# Editing a nanobody against DOPA 4,5-dioxygenase

The target is DOPA 4,5-dioxygenase from Dipodascaceae.

Target sequence: MKDNKPGPNFNANFISYDIHTYYNQNYEGSRQEAKALYDKLVEDFSDEIAKGELNVYDLVDEPAGIHPIGMWEIDFKSPELFSRLVPWYQWNHGNLSVLVHPFSSKGARADHTNHALWIGDRVNLIKDKL

Starting nanobody, numbered sequentially rather than by an antibody scheme: QVQLVESGGGLVQAGDSLRLSCAASGLFSYPPDYGWFRQAPGREREFVASINRYGITDYGTDSVKGRFAISRDNAKNTMYLQMNSLKPEDTAVYYCAAWPYEVSYDYADYWGQGTQVTVSS

All structures and binding effects here are computed, and none has been tested experimentally.

## Round 1: S29W/R53L/E102Y

In the starting parent, S29 (CDR1) only grazes the target. R53 (CDR2) forms salt bridges with target D18 and D75, while E102 (CDR3) hydrogen-bonds to target H67.

Predicted binding is much weaker, and the variant cannot be placed reliably. Losing both charged partners is a plausible cause, though the edits cannot be separated.

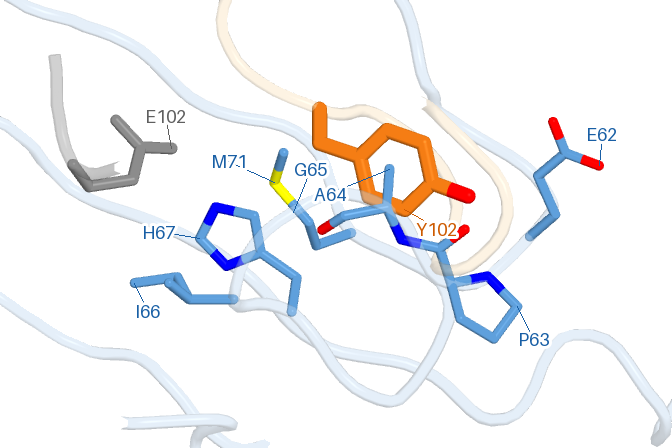
E102Y overlaid on the parent's pose near target I66 and H67, with the old side chain gray, the new one orange and target residues blue. Here and below, any dashes link polar atoms that lie close in one sampled model; some don't hold up in repeat predictions, and the text doesn't count them.

## Round 2: Y54V

Y54 in CDR2 lies against target I15, S16, K77 and F103 and hydrogen-bonds to S16.

Predicted binding is essentially unchanged, so the parent stays. Valine only brushes target K77, but binder I56 now meets target I15 and F103, and binder R53 gains a salt bridge to target E73. These neighbours may compensate for the missing ring.

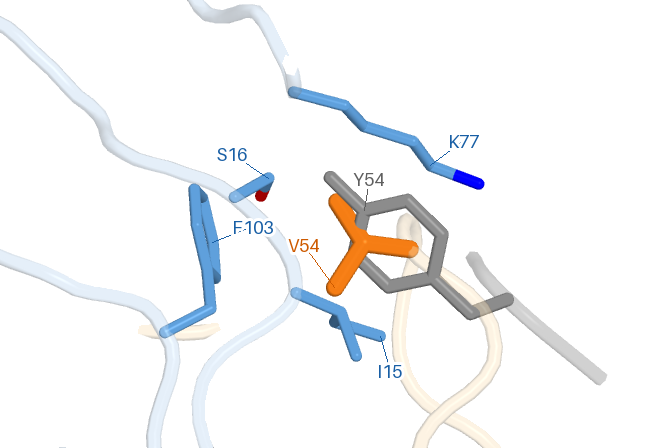
Y54V beside target I15, S16, K77 and F103.

## Round 3: E102Q

Besides bonding to target H67, binder E102 rests against target I66 and H112, close to the like charge of target E73.

The modelled interface deteriorates sharply, leaving no dependable binding mode. Glutamine keeps the shape and should relieve any repulsion, so the result suggests that the carboxylate contributes more than it costs, perhaps through the nearby histidines.

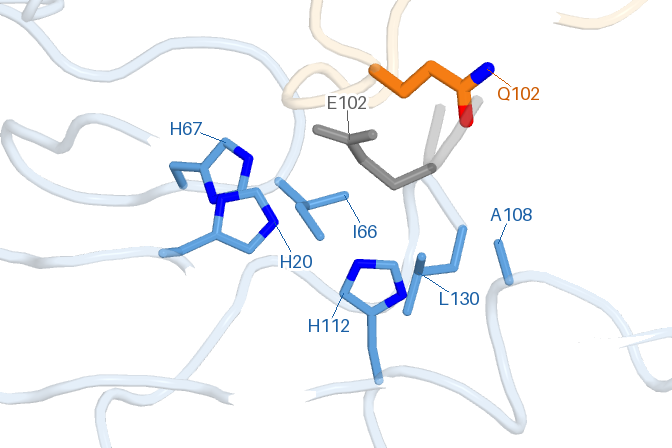
E102Q overlaid on the parent's pose near target I66, H67 and H112.

## Round 4: F28T

F28 in CDR1 has no lasting contact with the target.

The modelled interface improves, and F28T is carried forward. Threonine makes no steady contact either, but binder S29 now hydrogen-bonds to target D58, while binder Y30 bonds to that residue's backbone and meets target Y57. In exchange, binder R53 loses target D18, and binder Y54 loses target I15 and its bond to S16. Removing the bulky ring may let CDR1 settle closer.

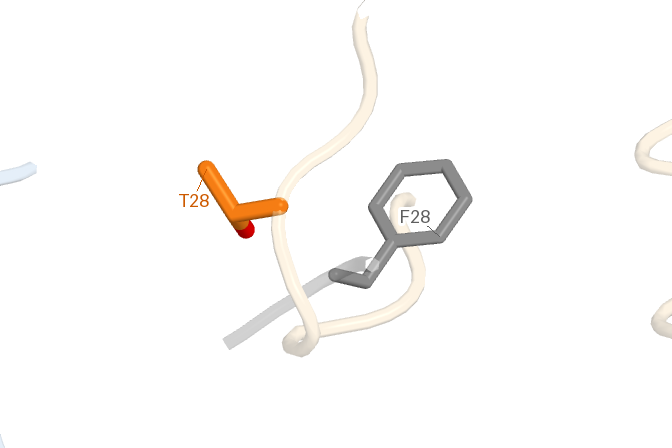
F28T, with no target residue near enough to draw.

## Round 5: Y101R

In the new parent, Y101 in CDR3 lightly touches target D18 and F103.

Arginine makes predicted binding far weaker, and no convincing complex emerges. A nearby aspartate might seem to welcome it, but the long cation may crowd the site or compete with binder R53 for acidic partners.

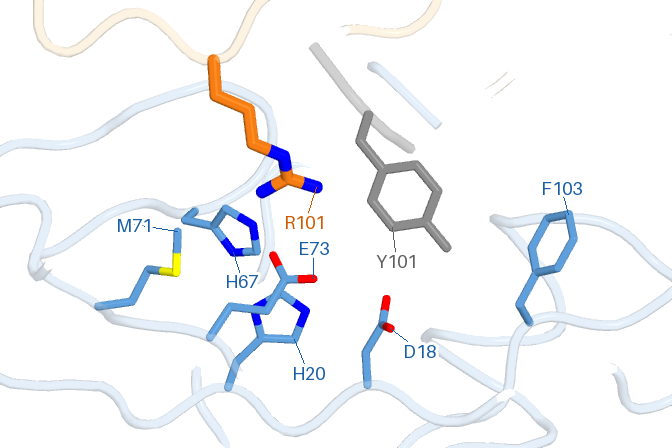
Y101R overlaid on the parent's pose near target D18, E73 and F103.

## Round 6: R53V/T57V/Y107H

Binder R53 now pairs with target E73 and D75 and hydrogen-bonds to target Y57. T57 (CDR2) has no steady partner, and Y107 (CDR3) leans on target K129.

The modelled interface deteriorates badly, with no trustworthy placement. Valine cannot replace arginine's salt bridges, which makes R53V a suspect, although it is not isolated.

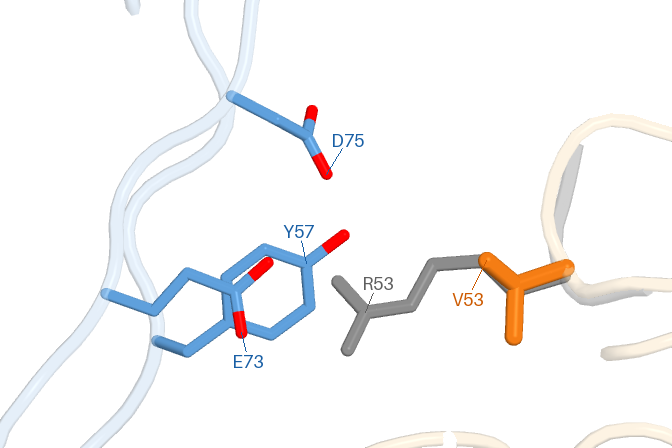
R53V overlaid on the parent's pose near target Y57, E73 and D75.

## Round 7: Y30F/I56F/Y107G

Y30 in CDR1 nestles among target Y57, D58, V60, M71 and E73, bonding to the backbones of D58 and E73. I56 in CDR2 contacts target I15 and F103, and binder Y107 contacts target K129.

Predicted binding is much weaker, and the binder's position becomes uncertain. The lost hydroxyl, the added bulk at 56 and the missing ring at 107 could each contribute.

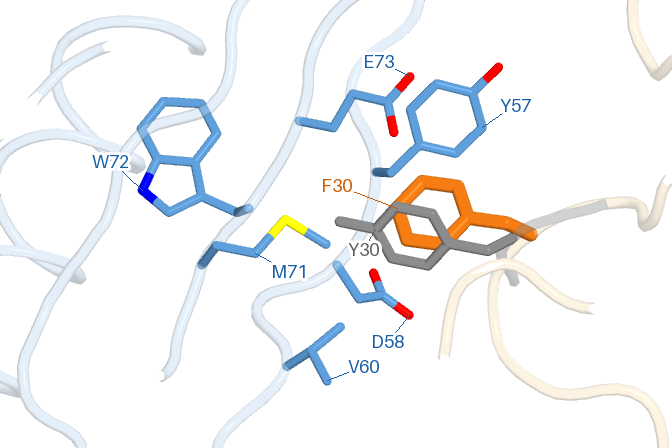
Y30F overlaid on the parent's pose near target Y57, D58 and E73.

## Round 8: Y105R

Y105 in CDR3 has no persistent target partner.

Predicted binding is stronger, so Y105R joins F28T in the parent. The arginine finds no steady partner either, and the contacts do not explain the gain.

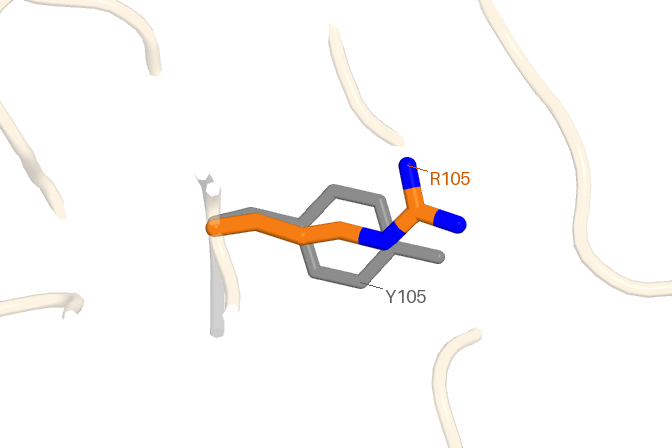
Y105R, with no target residue close enough to show.

## Round 9: Y30H

Binder Y30 touches target Y57, V60, M71 and E73 and still bonds to the backbones of D58 and E73.

The modelled interface deteriorates. Histidine touches and hydrogen-bonds to target E73 alone, while binder S29 gains contact with target D58. The smaller, more polar ring probably covers this partly hydrophobic patch less well.

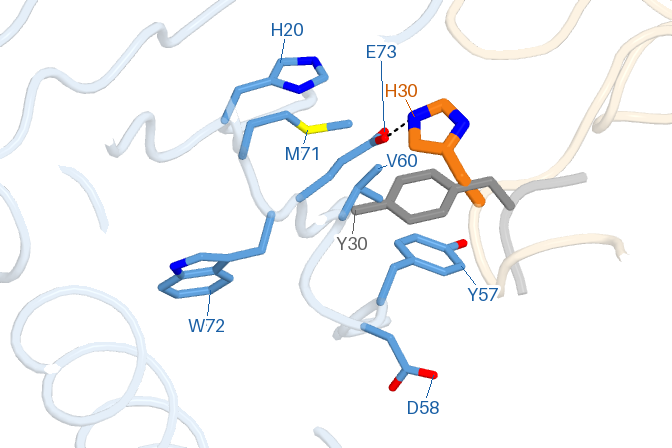
Y30H among target Y57, D58, V60, M71 and E73.

## Round 10: E102T

Binder E102 sits against target I66 and H112, this time near the negative charge of target D18.

With threonine, predicted binding is far weaker and no reliable pose is found. Shorter reach may matter, but since glutamine also fares badly, loss of charge is the simpler inference.

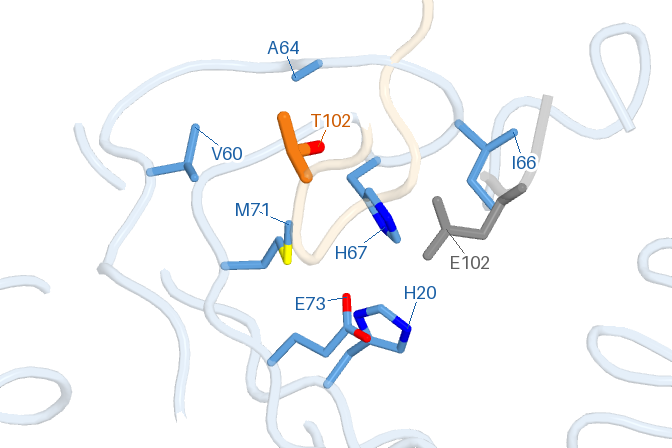
E102T overlaid on the parent's pose near target H20, I66 and H67.

## Round 11: S29T/Y30H/S104A

Binder S29 hydrogen-bonds to the side chain and backbone of target D58, and binder Y30 fills the neighbouring patch. S104 in CDR3 shares a backbone hydrogen bond with target K129.

The modelled interface deteriorates severely, without a credible arrangement of the chains. Y30H is already unfavourable alone, and disturbing the adjacent serine may compound the damage.

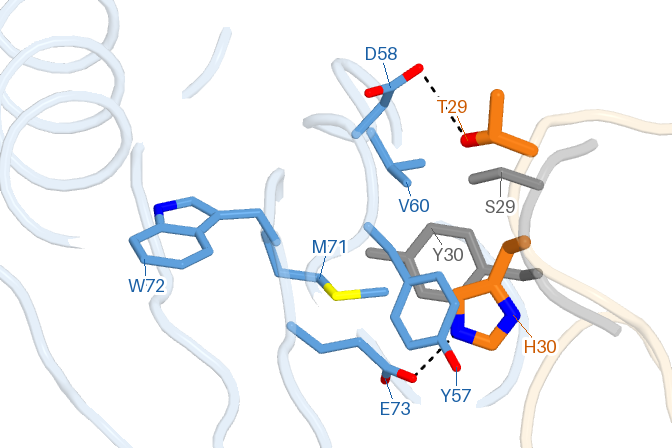
Y30H and S29T near target Y57, D58, V60 and E73.

## Round 12: S29T

This round isolates the edit at binder S29, the hydrogen-bonding partner of target D58.

Predicted binding is much weaker. Threonine touches D58 without making those bonds, and a restored salt bridge from binder R53 to target D18 does not compensate. The extra methyl group may turn the hydroxyl away from its partner.

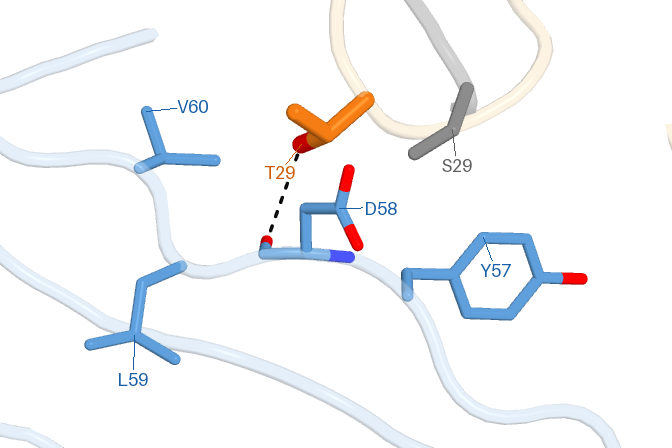
S29T beside target Y57, D58, L59 and V60.

## Round 13: S29T/Y101S/S104K

In the parent, S29 bonds to target D58, Y101 rests on target F103, and S104 pairs with the backbone of target K129.

The modelled interface improves, and all three edits are kept. Binder T29 now lies against target V60, while binder T28 takes over bonding to the backbone and side chain of target D58. Binder S101 only skims target F103 and A108. Binder K104 keeps the backbone bond and adds contact with target L130. Elsewhere, binder R53 regains target D18, and binder Y30 loosens its hold on target Y57, D58 and V60.

Since S29T alone is harmful, one or both CDR3 edits probably allow an arrangement that accommodates it. No single edit can take the credit.

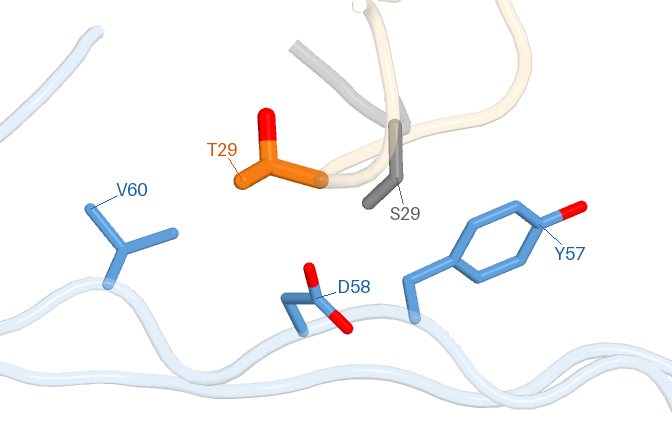
S29T beside target Y57, D58 and V60.

## Round 14: Y54V

As at the start, binder Y54 covers target I15, S16, K77 and F103 and hydrogen-bonds to S16.

This time predicted binding is far weaker, with no well-defined complex. The edit was neutral in round 2, so this parent may be less able to compensate for losing the ring and its hydroxyl.

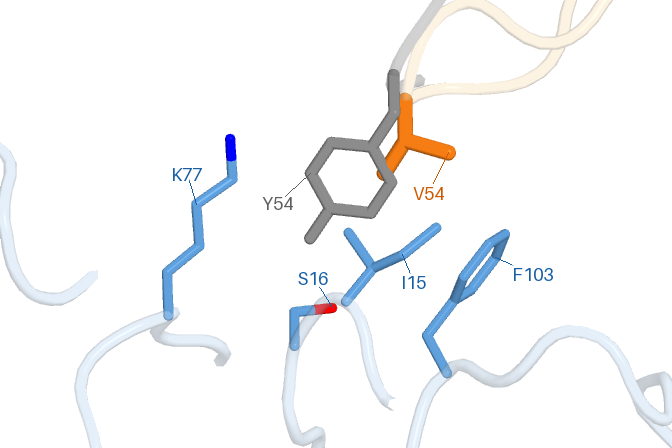
Y54V overlaid on the parent's pose near target I15, S16, K77 and F103.

## Round 15: Y30H/Y34L/K104A

Binder Y30 now just grazes target Y57 and E73, and Y34 in CDR1 has no stable target contact. Binder K104 engages target K129 and L130.

The modelled interface deteriorates greatly, and placement is unreliable. Alanine could keep a backbone bond but would probably lose target L130, and either CDR1 edit may add to the cost.

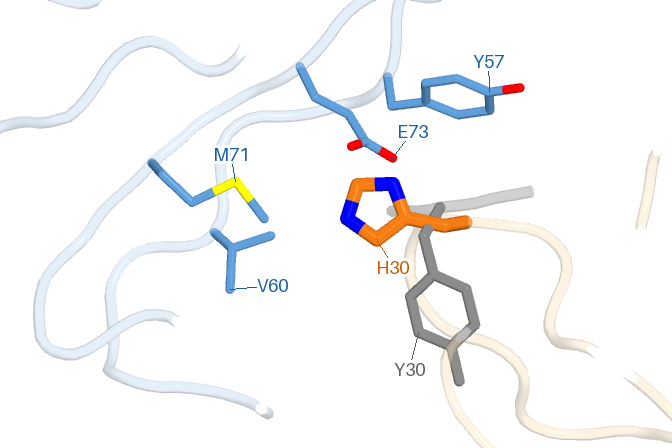
Y30H near target Y57, V60, M71 and E73.

## Round 16: Y30H

Only binder Y30 changes here, with its light contacts to target Y57 and E73.

Predicted binding comes out much weaker. Histidine contacts both residues and hydrogen-bonds to E73, but the pose shifts: binder T28 loses its bonds to target D58, and binder Y54 leaves target I15. The local gain seems to pull the binder away from more valuable interactions.

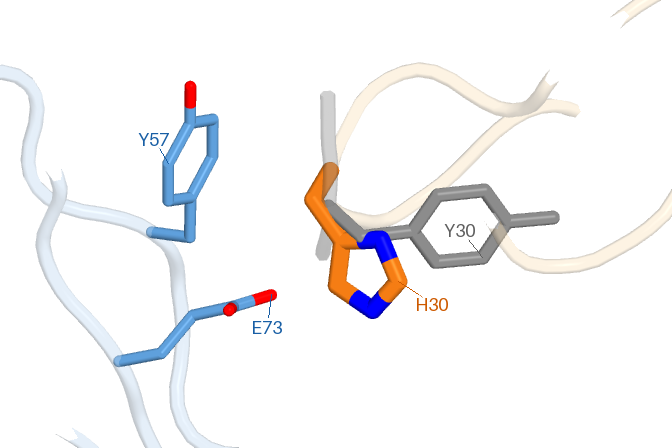
Y30H beside target Y57 and E73.

## Round 17: Y30F/V103E/Y107N

Binder Y30 brushes target Y57 and E73, and V103 in CDR3 skims target G65, I66 and K129. Binder Y107 lies against that same lysine.

The modelled interface deteriorates steeply, leaving no pose to trust. Asparagine may cover the lysine poorly, and a new charge beside target I66 could be costly, but the three effects cannot be untangled.

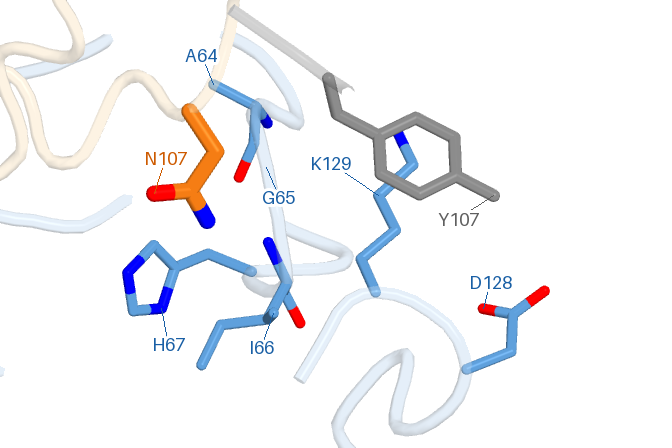
Y107N overlaid on the parent's pose near target G65, I66, D128 and K129.

## What this target wants

The best design is the parent from round 13, F28T/S29T/Y101S/S104K/Y105R, whose predicted binding is much stronger than the starting nanobody's. Confidence in its modelled interface is moderate.

Final sequence: QVQLVESGGGLVQAGDSLRLSCAASGLTTYPPDYGWFRQAPGREREFVASINRYGITDYGTDSVKGRFAISRDNAKNTMYLQMNSLKPEDTAVYYCAAWPSEVKRDYADYWGQGTQVTVSS

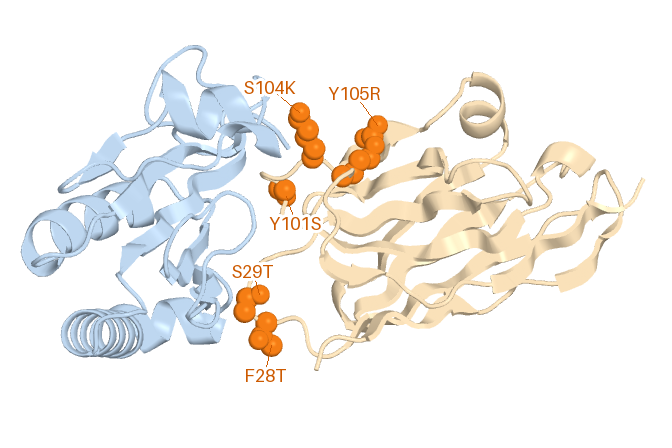
The final complex, with the target pale blue, the binder pale orange and side chains changed from the start as orange spheres.

In CDR2, the predictions favour a long cation at 53 for target D18 and D75, and tyrosine at 54 over target I15, S16, K77 and F103. In CDR3, they favour glutamate at 102 beside target I66, H67 and H112, despite nearby acids. Lysine at 104 and an aromatic ring at 107 hold the target's K129–L130 end, though neither is tested in isolation, nor is arginine at 53. Arginine at 105 helps without a steady contact.

In CDR1, the models favour a small hydroxyl-bearing residue bonding to target D58. Binder T28 fills that role, with binder T29 on target V60 and binder P31 on target Y57. Threonine at 29 is favoured only alongside Y101S/S104K.

The predictions argue against glutamine or threonine at binder position 102, arginine at 101, histidine at 30 and, in the final design, valine at 54. An edit's effect can change with the rest of the sequence, so it is worth rechecking whenever the parent changes.